Our starting design was a nanobody of 112 residues, modelled against imidazoleglycerol-phosphate dehydratase from Rhodobacterales, where it sat on a patch made mostly of strands. Every structure and outcome here was computed, and none was measured in an experiment.

The target sequence, possibly a single domain of the protein: MKYLIAAACVAVAGAGMALAEPVVGTWKTEVDDGAYAHVAMSKCGAKICGKIAKAFDANGPIASENVGKQLVWDMEPAGDGSYGSGKIWQPSTGKVFKSKMSLNGNVLNVSGCVGPFCKKQTWTRVN

The starting nanobody: EVQLVESGGGLVQAGGSLRLSCVASGILVREEIMAWYRQPPGNERDWVATIFEDLTGYADSVKGRFTVSRDNAKNTLYLQMNSLEPEDTATYYCWDVFKDIWGQGTLVTVSS

Co-folded model of the target and the binder:
């Protein structure tokens, strides 16, 4: 029967759409106070979360009490590489800000915001 | 070390004008989200205005009377206060929002 091939193609298309989340992976942050991190971005339910996986200074890997802590959370995919309504923790002050992100290939723009005023960092994909 | 130093406060009659200054060191005001807050006697600090790049925002109580601005060459934040009312009496602070650094404040007293 000619229709068995068509049914298999439809099932494959549906599965592909449900599984793709291109922000998932490891990201290198900008340098802040002489240090930077690798952040592991993953799904946390329908949202996106990021944990500090490793910390670095100019000389290489360093011990950090922040490893394992959430840096980004509650981030909601909005389509076309946009993510909003999230939160970001600023380790240097202990403060939490509203956050949004935009993904463009191997570049992730991550912002902390107070109302309409946002300050952006650019993270680069590690894996 | 980051420091913010406010000046320009004083006694002014209702209806008058005053310009406050906040001189920054250890940061560049053009690169920061900067704000003015005020603390009326015996009250909490209230937001007044915020500036970053070409964006400004104001509390409803000061819209149309107050203007926040900056001079990047002098690394200075300003608050122009016009049509002052007795309710504007407060200690005024500048604040680097993301670095969480406050100035020492400058007292403004508006007499009736």
């Amino acid at each position: 029967m000619k229709y068995l091939i068509a049914a298999a193609c439809v099932a494959v298309a549906g599965a592909g759409m449900a599984l793709a989340e291109p922000v998932v992976g490891t990201w290198k942050t900008e340098v802040d106070d002489g240090a930077y991190a690798h952040v592991a971005m993953s799904k946390c339910g329908a949202k996106i979360c990021g944990k500090i996986a490793k910390a670095f200074d100019a000389n290489g890997p360093i011990a950090s009490e922040n490893v394992g802590k959430q840096l980004v959370w509650d981030m909601e995919p909005a389509g076309d590489g946009s993510y909003g309504s999230g939160k970001i923790w600023q380790p240097s002050t202990g403060k939490v800000f509203k956050s949004k992100m935009s993904l463009n290939g191997n570049v992730l723009n991550v912002s902390g915001c107070v109302g309409p005023f946002c300050k952006k960092q650019t993270w680069t994909r590690v894996n | 070390e980051v420091q913010l130093v406010e000046s320009g406060g004083g006694l002014v009659q209702a209806g008058g004008s005053l310009r406050l200054s906040c001189v920054a060191s250890g940061i560049l005001v053009r690169e920061e989200i900067m704000a003015w807050y005020r603390q009326p006697p015996g009250n909490e600090r209230d937001w007044v205005a915020t500036i970053f790049e070409d964006l400004t925002g104001y509390a409803d109580s000061v819209k149309g009377r107050f203007t926040v601005s900056r001079d990047n060459a002098k690394n200075t934040l300003y608050l122009q206060m016009n049509s002052l009312e007795p309710e504007d009496t407060a200690t005024y602070y500048c604040w680097d929002v993301f670095k969480d650094i406050w100035g020492q404040g400058t007292l403004v007293t508006v007499s009736s």

Residues are numbered sequentially along each chain, not by an antibody scheme. In CDR3, the binder's F98 lay against target F97, G112, C113, V114 and K119, and its backbone hydrogen-bonded to target Q90. Binder D100 formed a salt bridge with target K95. Target K119 paired with E32 of CDR1, but also had the positive charge of binder K99 nearby. Binder I33 rested on target F117 and C118, while T50 and L55 of CDR2 met that same F117.

The first round combined F52K and D100N, and the pair was predicted to weaken binding greatly. Binder F52 had only grazed target F117 and C118, while D100 had held the salt bridge to target K95, which a neutral asparagine cannot make. The variant could not be placed reliably on the target, and either change may have been responsible.

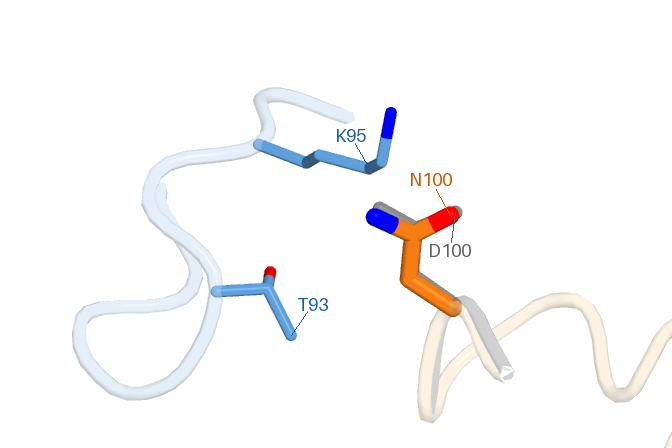
D100N is shown near target T93 and K95, overlaid on the earlier pose, with the old side chain gray, the new one orange and target residues blue. Each close-up shows one of several predicted models, with close polar atoms joined by dashes; some don't hold up in repeat predictions, and the text doesn't count them.

Next came L55Y with G57F, which underperformed the starting design in silico. Binder L55 had leaned on target F117, and G57 had just reached it. Two new aromatic rings may have crowded that spot, but without a dependable pose this remained a guess.

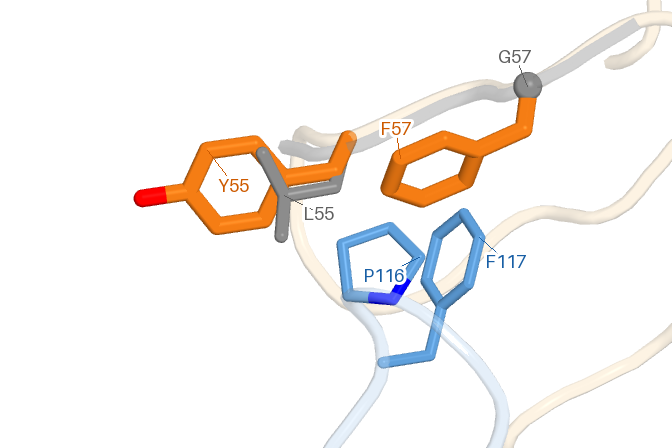
L55Y and G57F are laid onto the earlier pose beside target P116 and F117.

Round three tried L55N alone, and it was expected to hurt. Asparagine is close to leucine in size but polar, offering less hydrocarbon to the ring of target F117. No clear placement emerged to show what it did instead.

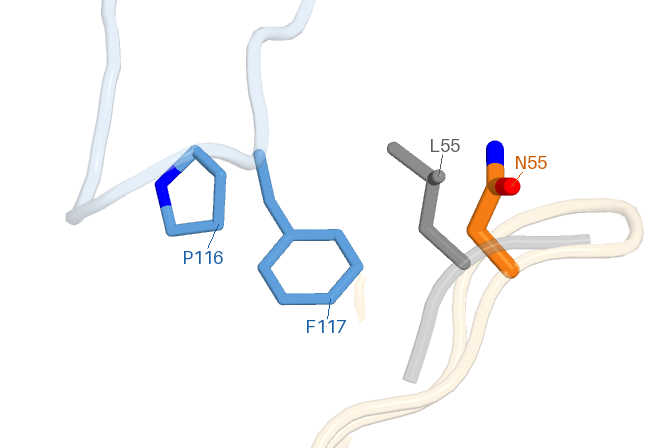
L55N appears with target P116 and F117.

A larger residue followed, L55W, and this was also predicted to be harmful. The leucine's contact with target F117 gave way to an uncertain pose. Evidently, extra hydrophobic surface at this position was not enough to improve on leucine.

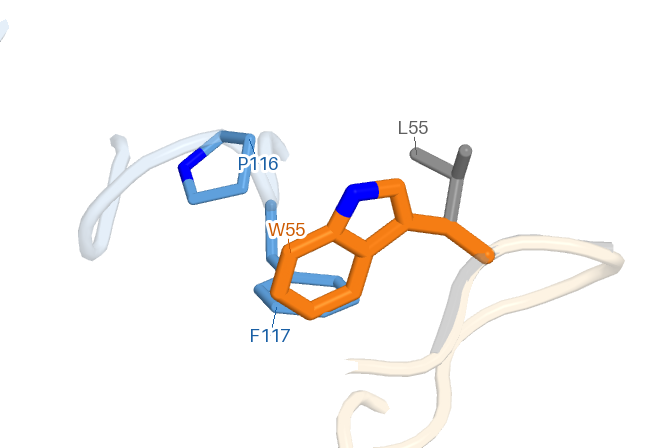
L55W is superimposed on the earlier pose, next to target P116 and F117.

In round five, L55Y together with F98N underperformed by a wide margin in silico. Binder F98 had covered the target's strands around F97 and V114, and a small amide could hardly replace that ring. This plausibly explained the size of the loss, although the variant had no trustworthy pose and had also given up the leucine on target F117.

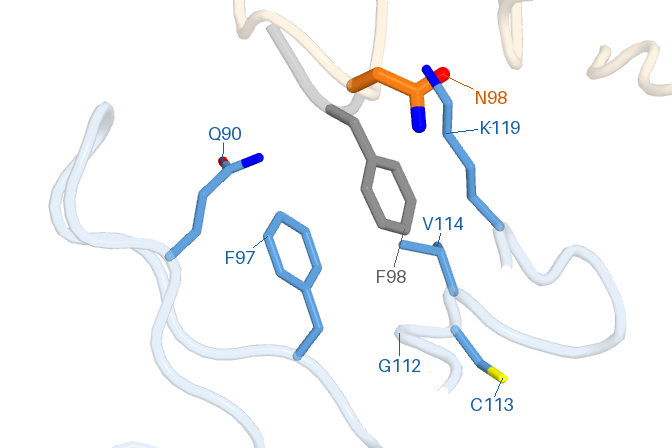
F98N is laid onto the earlier pose among target Q90, F97, G112, C113, V114 and K119.

G57M and K99S came next, and together they were predicted to weaken binding. Serine removed the binder's positive charge near target K119, which sounds attractive, while methionine added a side chain where glycine had skimmed target F117. The complex was poorly defined, so the contacts did not explain the result. The starting design remained the current lead.

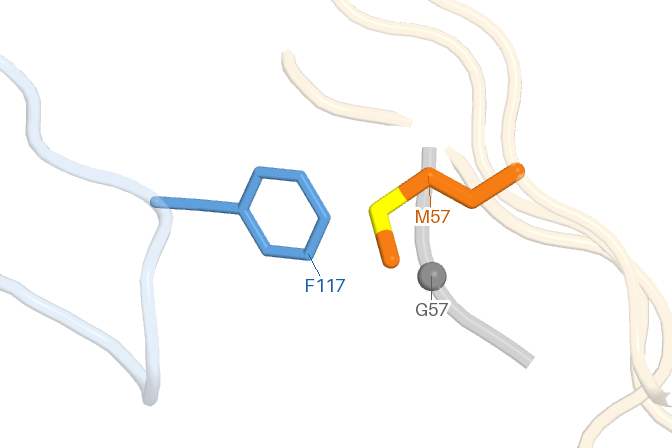
G57M is drawn beside target F117.

Round seven made a single change, D100F, which was predicted to strengthen binding. The aspartate had lain against target K95 and paired with its charge. Phenylalanine lost the salt bridge but kept the contact, and reached target T93 and F97 as well. Remember that lysine has a long hydrocarbon stem, and that an exposed salt bridge competes with water, so the broader packing was probably worth more. This variant became the current lead.

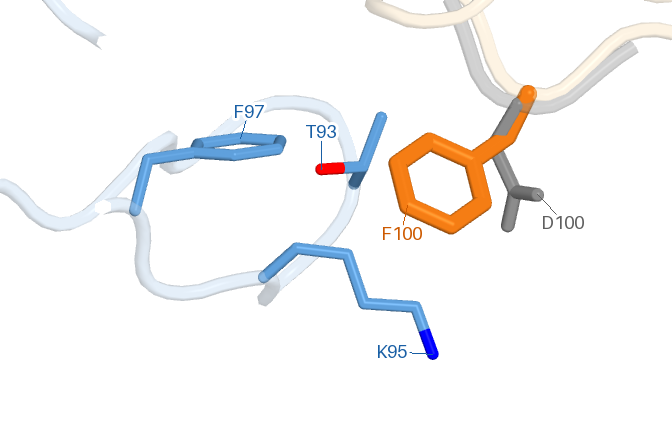
D100F is shown with target T93, K95 and F97.

On that background, L55Y with F98E was expected to hurt badly. In the current lead, binder L55 touched target P116 as well as F117, and F98 still spanned the strands. The variant found no reliable placement. Glutamate might in principle pair with target K119, but putting a charge on a largely nonpolar patch was probably costly, though the tyrosine may have shared the blame.

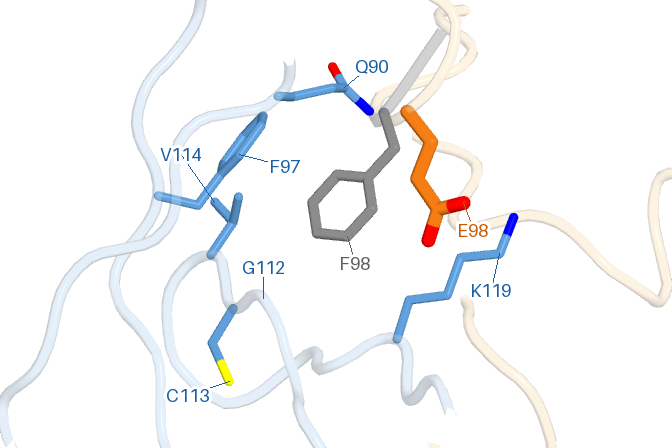
F98E is overlaid on the earlier pose with target Q90, F97, G112, C113, V114 and K119.

Round nine paired I51M with F100M and was predicted to be very harmful. Binder I51 had made only marginal contact with target F117, whereas F100 had rested on target T93, K95 and F97. Trading that flat ring for a flexible chain may have loosened the fit, but the pose was unresolved and the two changes could not be separated.

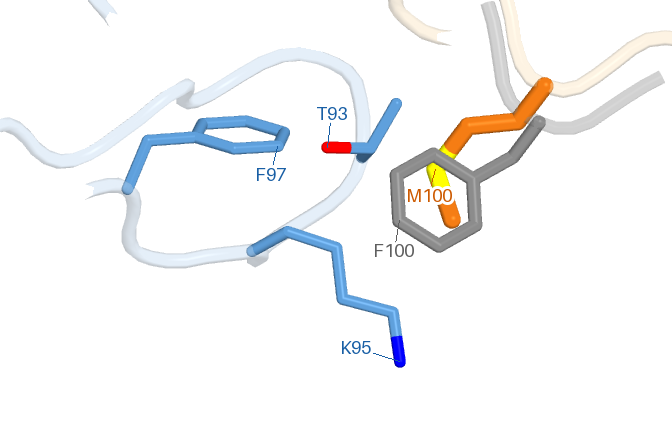
F100M appears alongside target T93, K95 and F97.

Then L55S, on its own, underperformed the current lead in silico. Here we could see the difference: leucine had lain against target P116 and F117, while serine only brushed F117. The lost nonpolar contact was the likely cost.

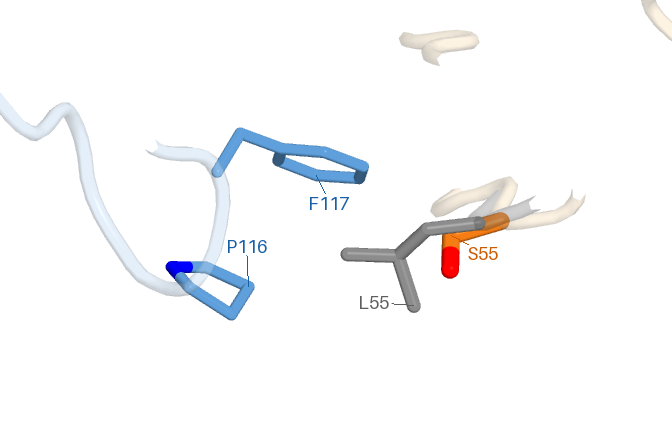
L55S is drawn with target P116 and F117.

For T50R combined with L55I, the prediction was much weaker binding. Both original binder residues had contacted target F117, and L55 had also met P116. Isoleucine only shifts a branch, while arginine adds length and charge, making it the likelier suspect, but there was no credible pose to check this against.

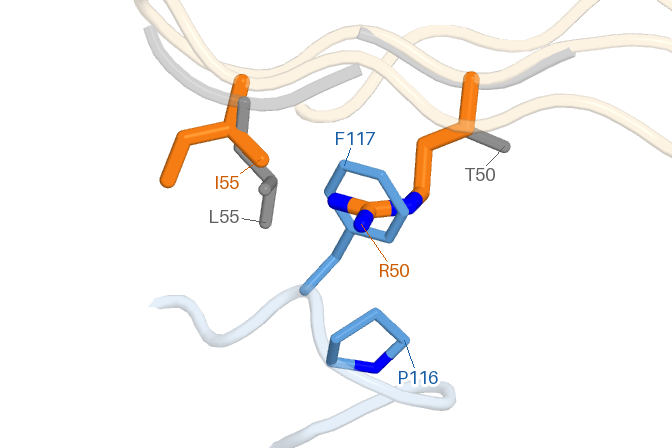
T50R and L55I are superimposed on the earlier pose near target P116 and F117.

Round twelve brought T56Q, which was predicted to be harmless but no real help. Threonine and glutamine alike sat at the fringe of target F117, so there was apparently little to gain or lose. The change was not kept.

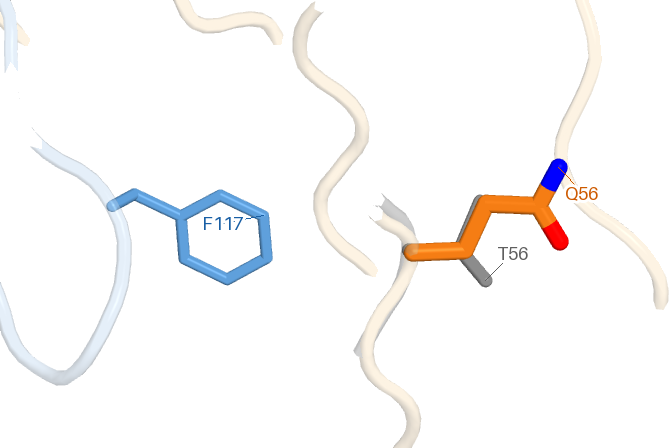
T56Q is shown next to target F117.

T50R then appeared alone, and it was expected to hurt severely. The compact threonine had fitted against target F117, and with arginine the binder had no well-defined position. This change was therefore sufficient for a large loss without L55I, perhaps because a long, charged side chain could not be accommodated beside the ring.

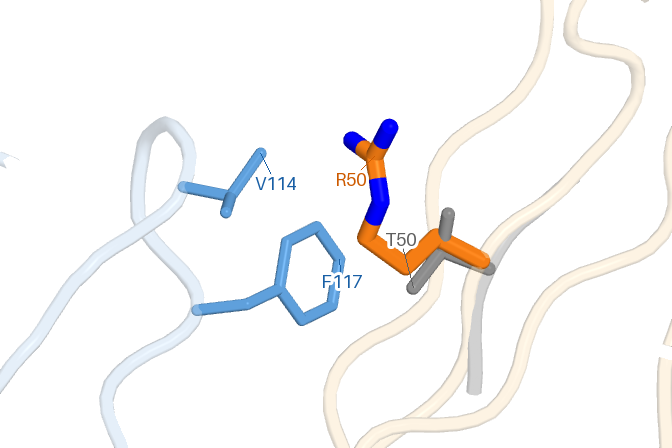
T50R is drawn with target V114 and F117.

In round fourteen, I51W heavily underperformed in silico. The isoleucine had scarcely touched target F117, and the variant could not be placed with confidence, so direct contacts offered little explanation. This residue commonly faces into a nanobody's own core. A disturbed CDR2 would fit both this result and the earlier one involving I51M, though that is an inference.

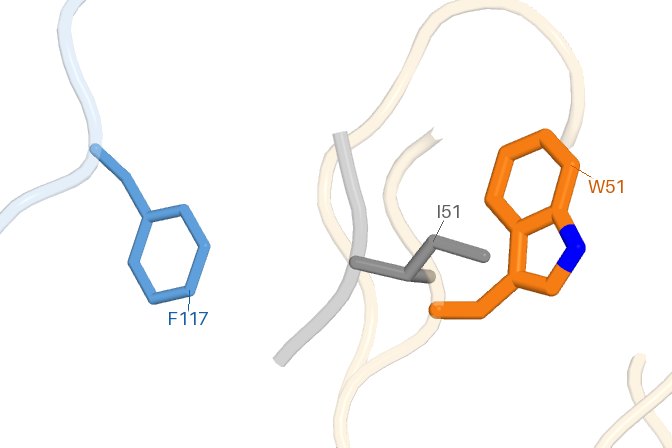
I51W appears beside target F117.

I33V and L55K arrived together and were predicted to be helpful. Binder I33 had contacted target F117 and C118, and valine kept only F117. Lysine made just glancing contact with target P116 and F117, where leucine had sat closely. These thinner contacts did not account for the gain, and neither change could be credited alone. Both joined D100F in the current lead.

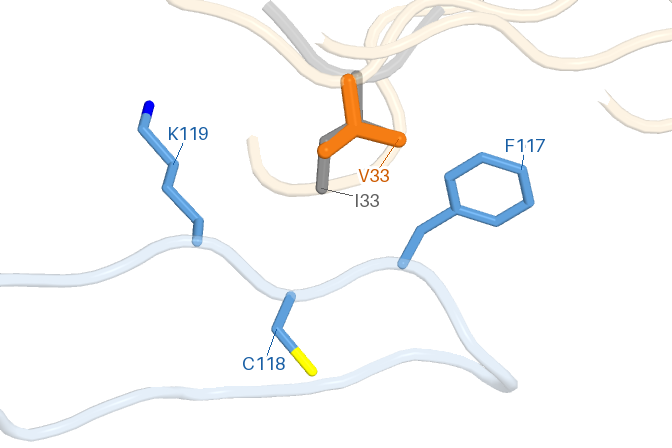
I33V is shown with target F117, C118 and K119.

Round sixteen combined G57L and F100Y, and it outperformed the current lead in silico. Where glycine had hardly reached target F117, leucine settled against both P116 and F117. Tyrosine lay on target K95 and F97, just as the phenylalanine had in the preceding design. The new leucine contacts were a tempting explanation, but neither change was tested alone. Both were carried forward.

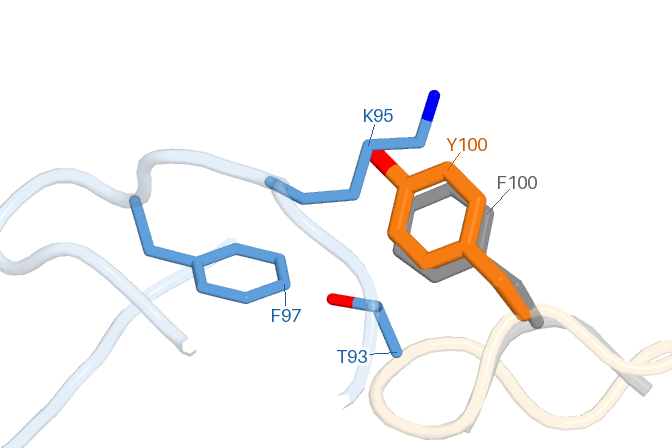
F100Y is drawn among target T93, K95 and F97.

That made the best design overall the one carrying I33V, L55K, G57L and D100Y relative to the start. It was predicted to bind far better than the starting nanobody, with moderate confidence in the modelled interface.

Its sequence: EVQLVESGGGLVQAGGSLRLSCVASGILVREEVMAWYRQPPGNERDWVATIFEDKTLYADSVKGRFTVSRDNAKNTLYLQMNSLEPEDTATYYCWDVFKYIWGQGTLVTVSS

In this complex, binder V33, T50, F52, K55 and L57 gathered around target F117. K55 also hydrogen-bonded to the backbone of target P116, V33 reached target K119, and binder V97 met target V114. Binder F98 and E32 retained their original contacts, and K99 still sat near the like charge of target K119.

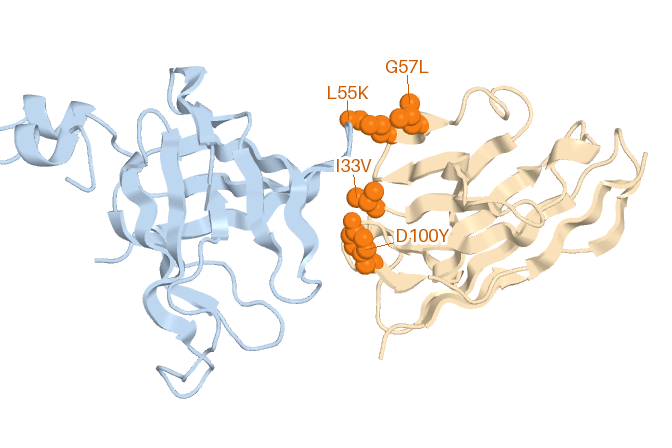
The whole final complex is shown with the target pale blue, the binder pale orange and the side chains that differ from the start as orange spheres.

So what does this target want from a binder? The predictions favored aromatic residues in CDR3: phenylalanine at 98, spread over the strands around target F97 and V114, and phenylalanine or tyrosine at 100, against target K95 and F97. At 100, a ring did better than the charge partner one might have picked for a lysine. The salt bridge from binder E32 to target K119 was present at the start and the finish, but its worth was never tested.

Around target P116 and F117, the predictions favored modestly sized side chains, with threonine at binder position 50, valine at 33 and leucine at 57, the last two supported only as parts of paired changes. Position 55 followed no simple rule: leucine beat asparagine, serine and tryptophan, yet lysine did well alongside V33. Position 56 accepted threonine or glutamine about equally. The clearest things to avoid were arginine at 50 and tryptophan at 51, followed, on the evidence of paired changes, by a polar or charged replacement for F98.